Substitutions in a minibinder against phosphomevalonate dehydratase

The target was phosphomevalonate dehydratase, possibly a single domain of it. Its site comprised a tyrosine-rich helix, a second helical stretch of small and aliphatic side chains, and neighbouring loops.

Target sequence: MNVQVIVKGKTKGALLVSRNPINFLGGIDKKTGLVRDENHDLFGKSIANKILVFPFGVGSSVGAYTIYSLKYNKRAPLAMICLKADITTASGCAISNIPLVVVPKRDYESLKDGSKVSLDAIKGNIL

Starting binder, 90 residues: NYIKELAKKFNKLLKKYDKDHKKMDDGGDEETKLQRDFLKKIVKAFIKYYEKQIEKGKITEENIKEIAEQIYEEYKEIIEYFLKDIDKKQ

Folding the sequences together gives this model.
Amino acid sequence: MNVQVIVKGKTKGALLVSRNPINFLGGIDKKTGLVRDENHDLFGKSIANKILVFPFGVGSSVGAYTIYSLKYNKRAPLAMICLKADITTASGCAISNIPLVVVPKRDYESLKDGSKVSLDAIKGNIL
Amino acid sequence: NYIKELAKKFNKLLKKYDKDHKKMDDGGDEETKLQRDFLKKIVKAFIKYYEKQIEKGKITEENIKEIAEQIYEEYKEIIEYFLKDIDKKQ
């Protein structure tokens, strides 16, 4: 599928798919990558070393620091796939060198949890 | 222009952060160093994000002012959060 590139990079890995927005400041442990929001569909799972799929980030722009800390602690996602690039997600990924792409809703809905994919956020495709 | 004025405002906030960390005897810890490194990088990332939003539409002087004010408030919120975290360590 063809994607809009927000932060360039290449990676491959397993998808971790969420239907819910992510509050990075309040919902993610910056040292482990564990989802600590009990009401989130990823609760109890770690986003570390996954290709994280979610609609968009919510909450404070301090969440960009959560993303930056995850990268420093080697617990960041390999990449992110979103419906839209909010300022927190986009800025956090940019300074952390985490590939970020935006996909249309139809393509977002076609992404299956646990599937292994190759993300090319330079040419703008997912295989 | 507004980019230079924005940079001056951000540098003022960064200096406030540095001053308050000097008052803390542990301003050299790993978390503080990471916060400071983040603060140096995030301003440019915010500016680039909004520049891309402007490229999709028309640019006006009022739009630039509104965006500069929004970026300043986002940065100020981050600084205030980090300063509150220092208080918790005491």

Binder helix 2 ran from target Y72, Y68 and Y65 across to target I95, S91 and I87. Binder helix 3 lay against target S60, S61, V62, L25 and Y65. All structures and effects described here came from computational prediction, and none was confirmed by experiment. Each step made substitutions in the reference, meaning the best binder so far.

1. The variant with F to R at position 38 was predicted to be strongly affinity-lowering. In helix 2, F38 had rested against target A64, Y65, Y68 and I95, whereas the arginine variant could not be placed reliably. This largely nonpolar patch probably could not accommodate a charge in place of the ring.

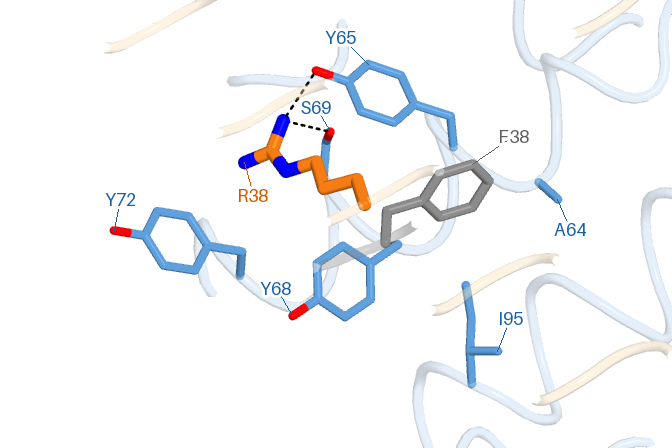
F to R at binder position 38, with the old side chain gray, the new one orange and target residues, including A64, Y65, Y68 and I95, blue. Here and below, any dashes link polar atoms that lie close in one sampled model; the text counts only contacts that most of the models share.

2. Where Q to T at position 35 and F to L at position 46 were made, predicted affinity slipped. T35 hydrogen-bonded to target Y65, against which Q35 had packed. The smaller L46 kept target I87 but lost S91, and binder Y49 lost its hydrogen bond to the target A85 backbone. Neither helix 2 substitution could be blamed alone.

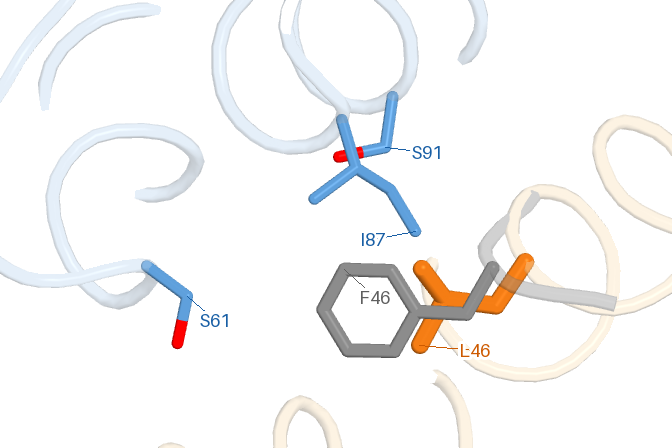
F to L at binder position 46, with target S61, I87 and S91.

3. A to F at position 45 appeared to have little effect on modelled binding. This helix 2 position kept target S91 and reached A94, but binder Y49, one turn along, lost target A85, D86 and A90. The added bulk may simply have traded one contact for others, and it was not retained.

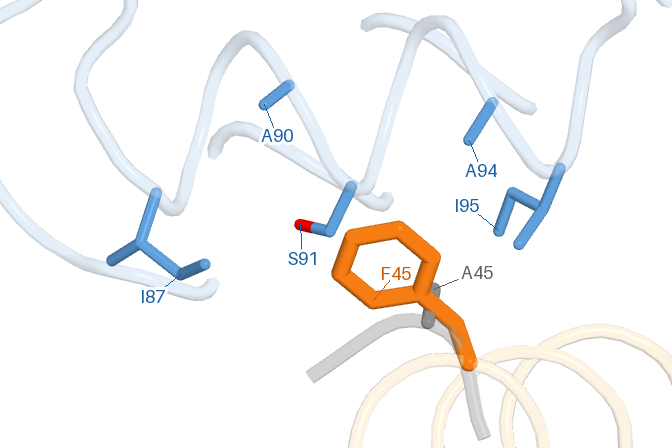
A to F at binder position 45, with target A90, S91 and A94.

4. The variant with E to S at position 31 and I to E at position 42 was computed to be affinity-lowering. E31 had formed a salt bridge with target K30 and a hydrogen bond with Y65, while S31 only grazed Y65. Further along helix 2, E42 replaced packing against target S91 with a hydrogen bond. Losing the ion pair or partly burying a carboxylate could each have been costly.

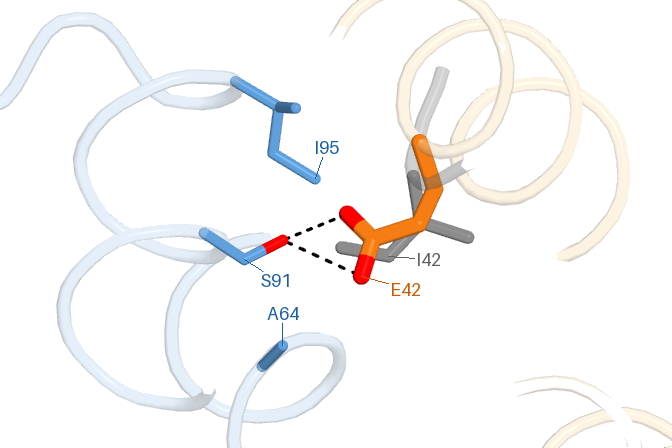
I to E at binder position 42, with target A64, S91 and I95.

5. Where Q to E at position 70 was made, predicted affinity was essentially preserved. Neither side chain made lasting contact with the target from this helix 3 position, so the new charge presumably mattered little. The reference was unchanged.

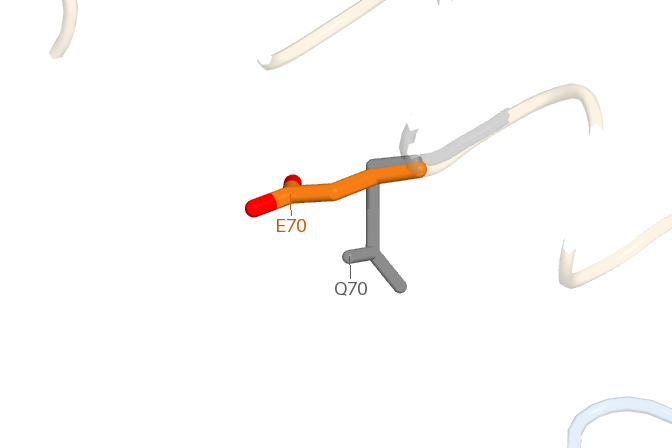
Q to E at binder position 70, with no target residue near enough to draw.

6. K to H at position 41 and I to M at position 42 appeared to leave modelled binding much the same. In helix 2, K41 had hydrogen-bonded to target Y68 and packed against Y68 and I95, both of which H41 only brushed. M42 met target I95 instead of S91. Binder A45 and F46 lost packing while helix 3 gained contacts, perhaps in compensation. The pair was not kept.

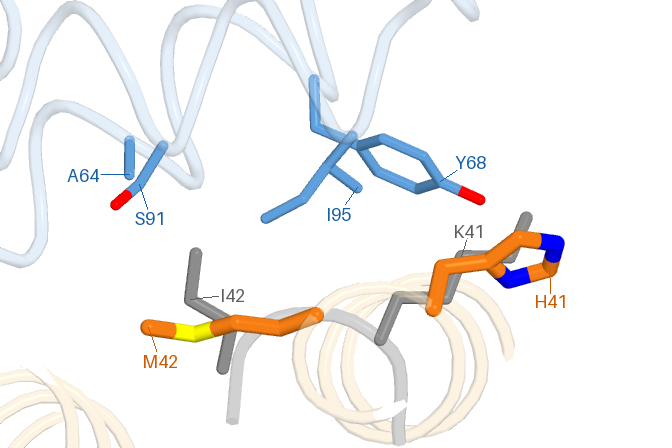
K to H at binder position 41 and I to M at position 42, with target Y68, S91 and I95.

7. The variant with E to A at position 74 was predicted to be affinity-preserving. In helix 3, E74 had packed against and hydrogen-bonded to target S61, which alanine scarcely reached. The glutamate apparently contributed little overall, though new packing by binder I42 and E77 may have masked a loss. The reference stood.

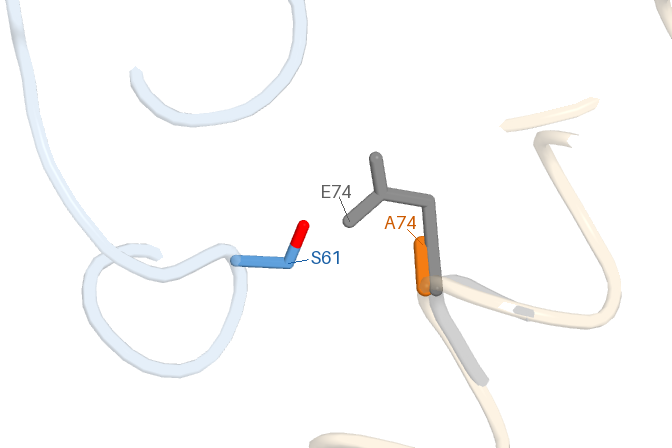
E to A at binder position 74, with target S61.

8. Where E to D at position 77 was made, computed affinity held about level. The shorter acid in helix 3 gave up a hydrogen bond to target S60 and only skimmed V62, suggesting that the bond was dispensable. The reference kept E77.

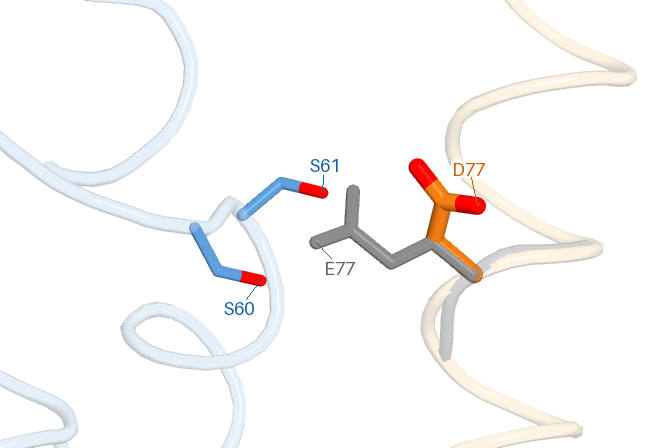
E to D at binder position 77, with target S60 and S61.

9. F to H at position 38 appeared to impair predicted binding severely. No dependable binding arrangement remained. Histidine is aromatic but smaller and more polar than phenylalanine, so a ring alone seemed insufficient for target A64, Y65, Y68 and I95.

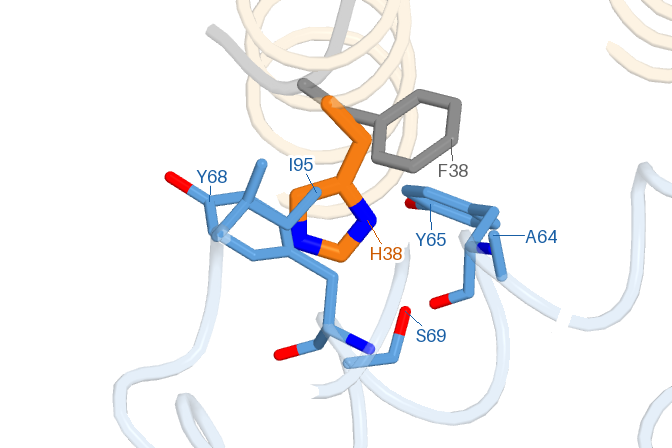
F to H at binder position 38, laid onto the reference pose, with target A64, Y65, Y68 and I95.

10. The variant with I to P at position 42 was modelled as strongly affinity-lowering. Packing against target S91 vanished at this position and the binder shifted, with its K41, A45 and F46 each losing a contact. Proline lacks a backbone amide hydrogen and probably distorted helix 2.

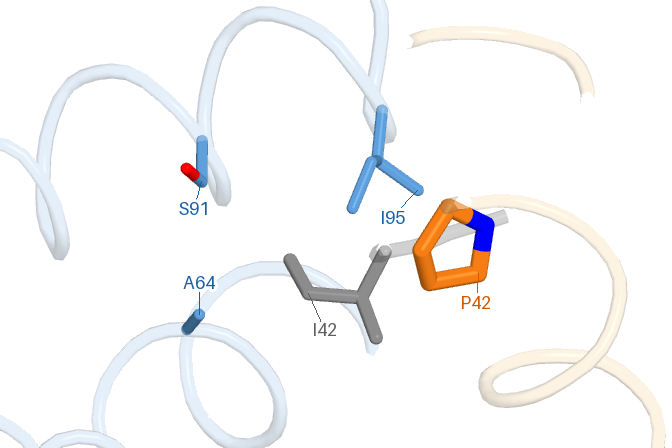
I to P at binder position 42, with target A64, S91 and I95.

11. Where T to S at position 32 was made, predicted affinity hardly moved. This helix 2 position had no persistent target contact before or after, consistent with an expendable methyl group. The substitution was not carried forward.

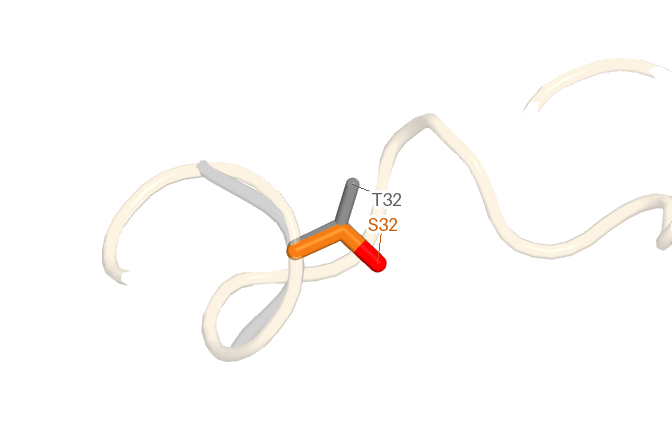
T to S at binder position 32, with no target residue near enough to draw.

12. Q to E at position 35 and F to S at position 38 appeared to impair modelled binding. E35 still lay against target Y65, while S38 kept Y65 and Y68 but lost A64 and I95. The missing ring was a plausible cause, though it was not isolated. The contacts did not explain why this pair fared less badly than arginine or histidine at position 38.

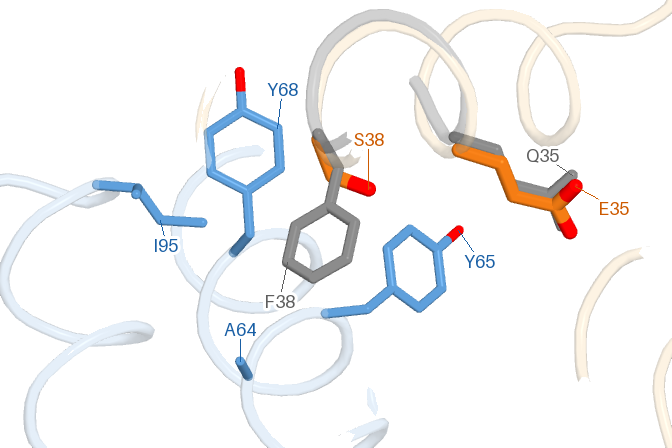
Q to E at binder position 35 and F to S at position 38, with target A64, Y65, Y68 and I95.

13. The variant with Y to M at position 49 was predicted to be affinity-enhancing. In helix 2, Y49 had hydrogen-bonded to the target A85 backbone and touched D86, I87 and A90, whereas M49 settled against A90 and S91. Binder Q53 now reached target I87, and binder E74 and E77 formed new hydrogen bonds to target S61. Flexible, nonpolar methionine may have fitted these small residues better than the rigid ring. This variant became the reference.

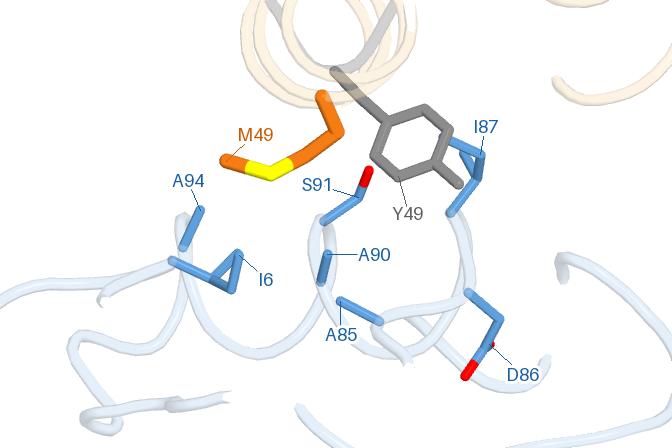
Y to M at binder position 49, with target A85, D86, I87, A90 and S91.

14. Where F to H at position 46 was made, computed affinity fell. Packing against target I87 and S91 gave way to a hydrogen bond with S91, and binder A45 and Q53 lost their packing too. Together with step 2, this suggested a preference for a large nonpolar ring here.

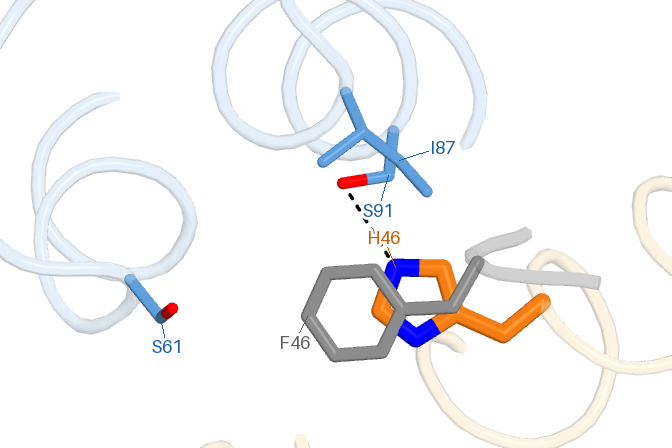
F to H at binder position 46, with target S61, I87 and S91.

15. E to K at position 74 appeared to improve predicted binding. K74 lost a backbone hydrogen bond to target S61 but packed against both S61 and I87, and binder E77 gained a bond to the S61 backbone. Since alanine had been neutral in the earlier reference, lysine's long chain or positive charge probably mattered more than removal of the acid. K74 joined M49 in the reference.

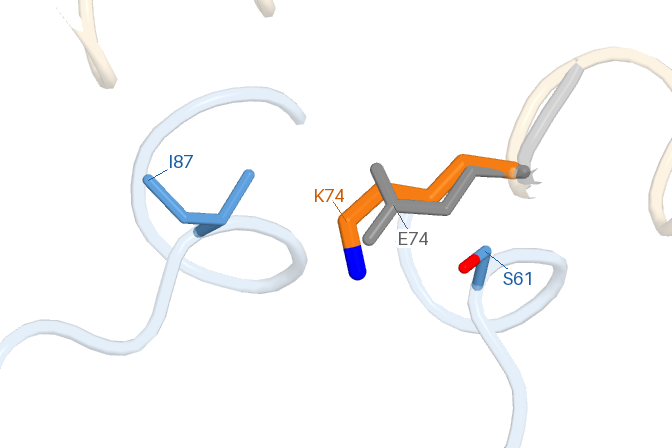
E to K at binder position 74, with target S61 and I87.

16. The variant with F to L at position 10 and I to L at position 86 was computed to be affinity-enhancing. These positions, in helices 1 and 3, made no sustained target contact in either form. Binder E30 gained packing against target Y72, while binder E31 lost packing against target Y65. The contacts did not explain the gain, and both substitutions entered the reference together.

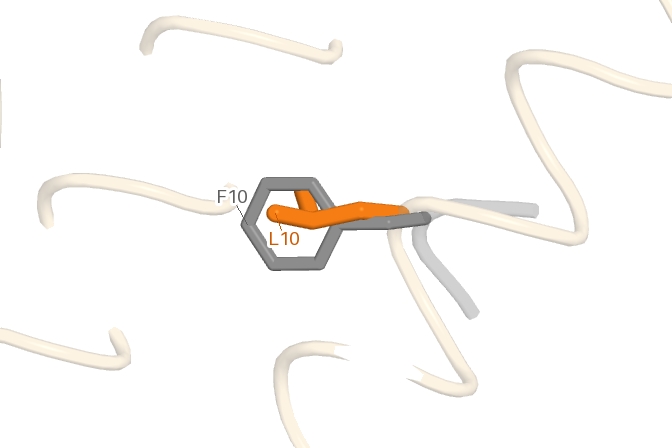
F to L at binder position 10, with no target residue near enough to draw.

17. Where Q to F at position 35 and F to L at position 38 were made, predicted affinity dropped sharply. Q35 had touched target Y65, and F38 had spanned A64, Y65, Y68 and I95, but the variant had no reliable placement. Leucine may have fitted the patch poorly, or the new ring may have crowded Y65. The reference stood.

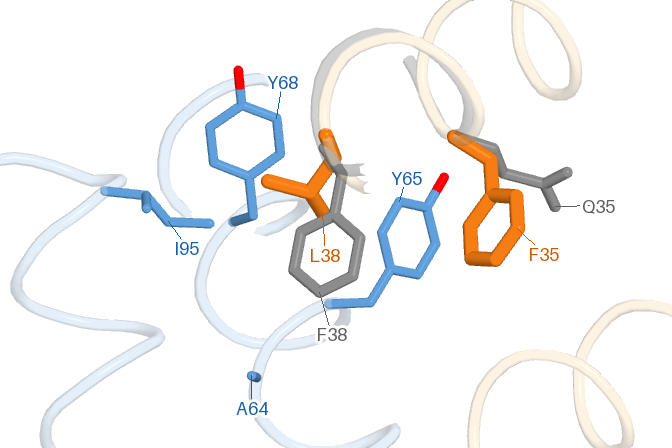
Q to F at binder position 35 and F to L at position 38, laid onto the reference pose, with target A64, Y65, Y68 and I95.

The best design was the reference from step 16, carrying L10, M49, K74 and L86. Its interface was modelled with confidence, and its predicted binding was far better than that of the starting binder.

Final sequence: NYIKELAKKLNKLLKKYDKDHKKMDDGGDEETKLQRDFLKKIVKAFIKMYEKQIEKGKITEENIKEIAEQIYEKYKEIIEYFLKDLDKKQ

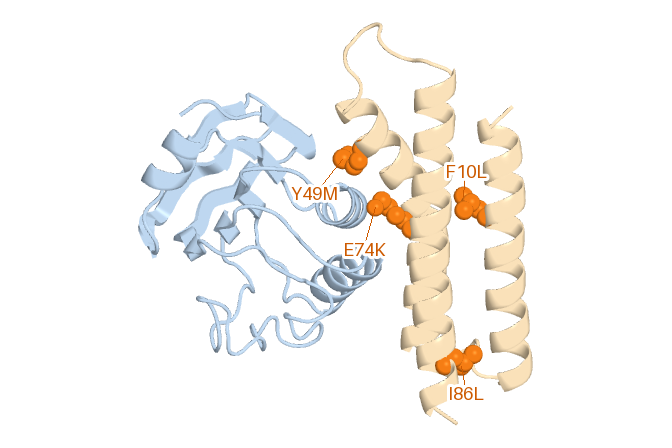
The final complex, with the target pale blue, the binder pale orange and side chains that differ from the start as orange spheres.

Overall, the predictions favored phenylalanine at binder position 38, against target A64, Y65, Y68 and I95, and at position 46, against target I87 and S91. They also favored a nonpolar, helix-compatible residue at position 42, methionine at 49 beside target A90 and S91, and lysine at 74 across target S61 and I87. Binder L34, I78, Y81 and F82 supplied further packing but were never varied. The salt bridge from binder E31 to target K30 seemed worth keeping, as did binder L10 and L86, although these were tested only in paired substitutions. Binder positions 32, 45, 70 and 77 tolerated the changes tried. The predictions disfavored replacing F38, putting proline within helix 2, and trading nonpolar packing for a hydrogen bond to target S91.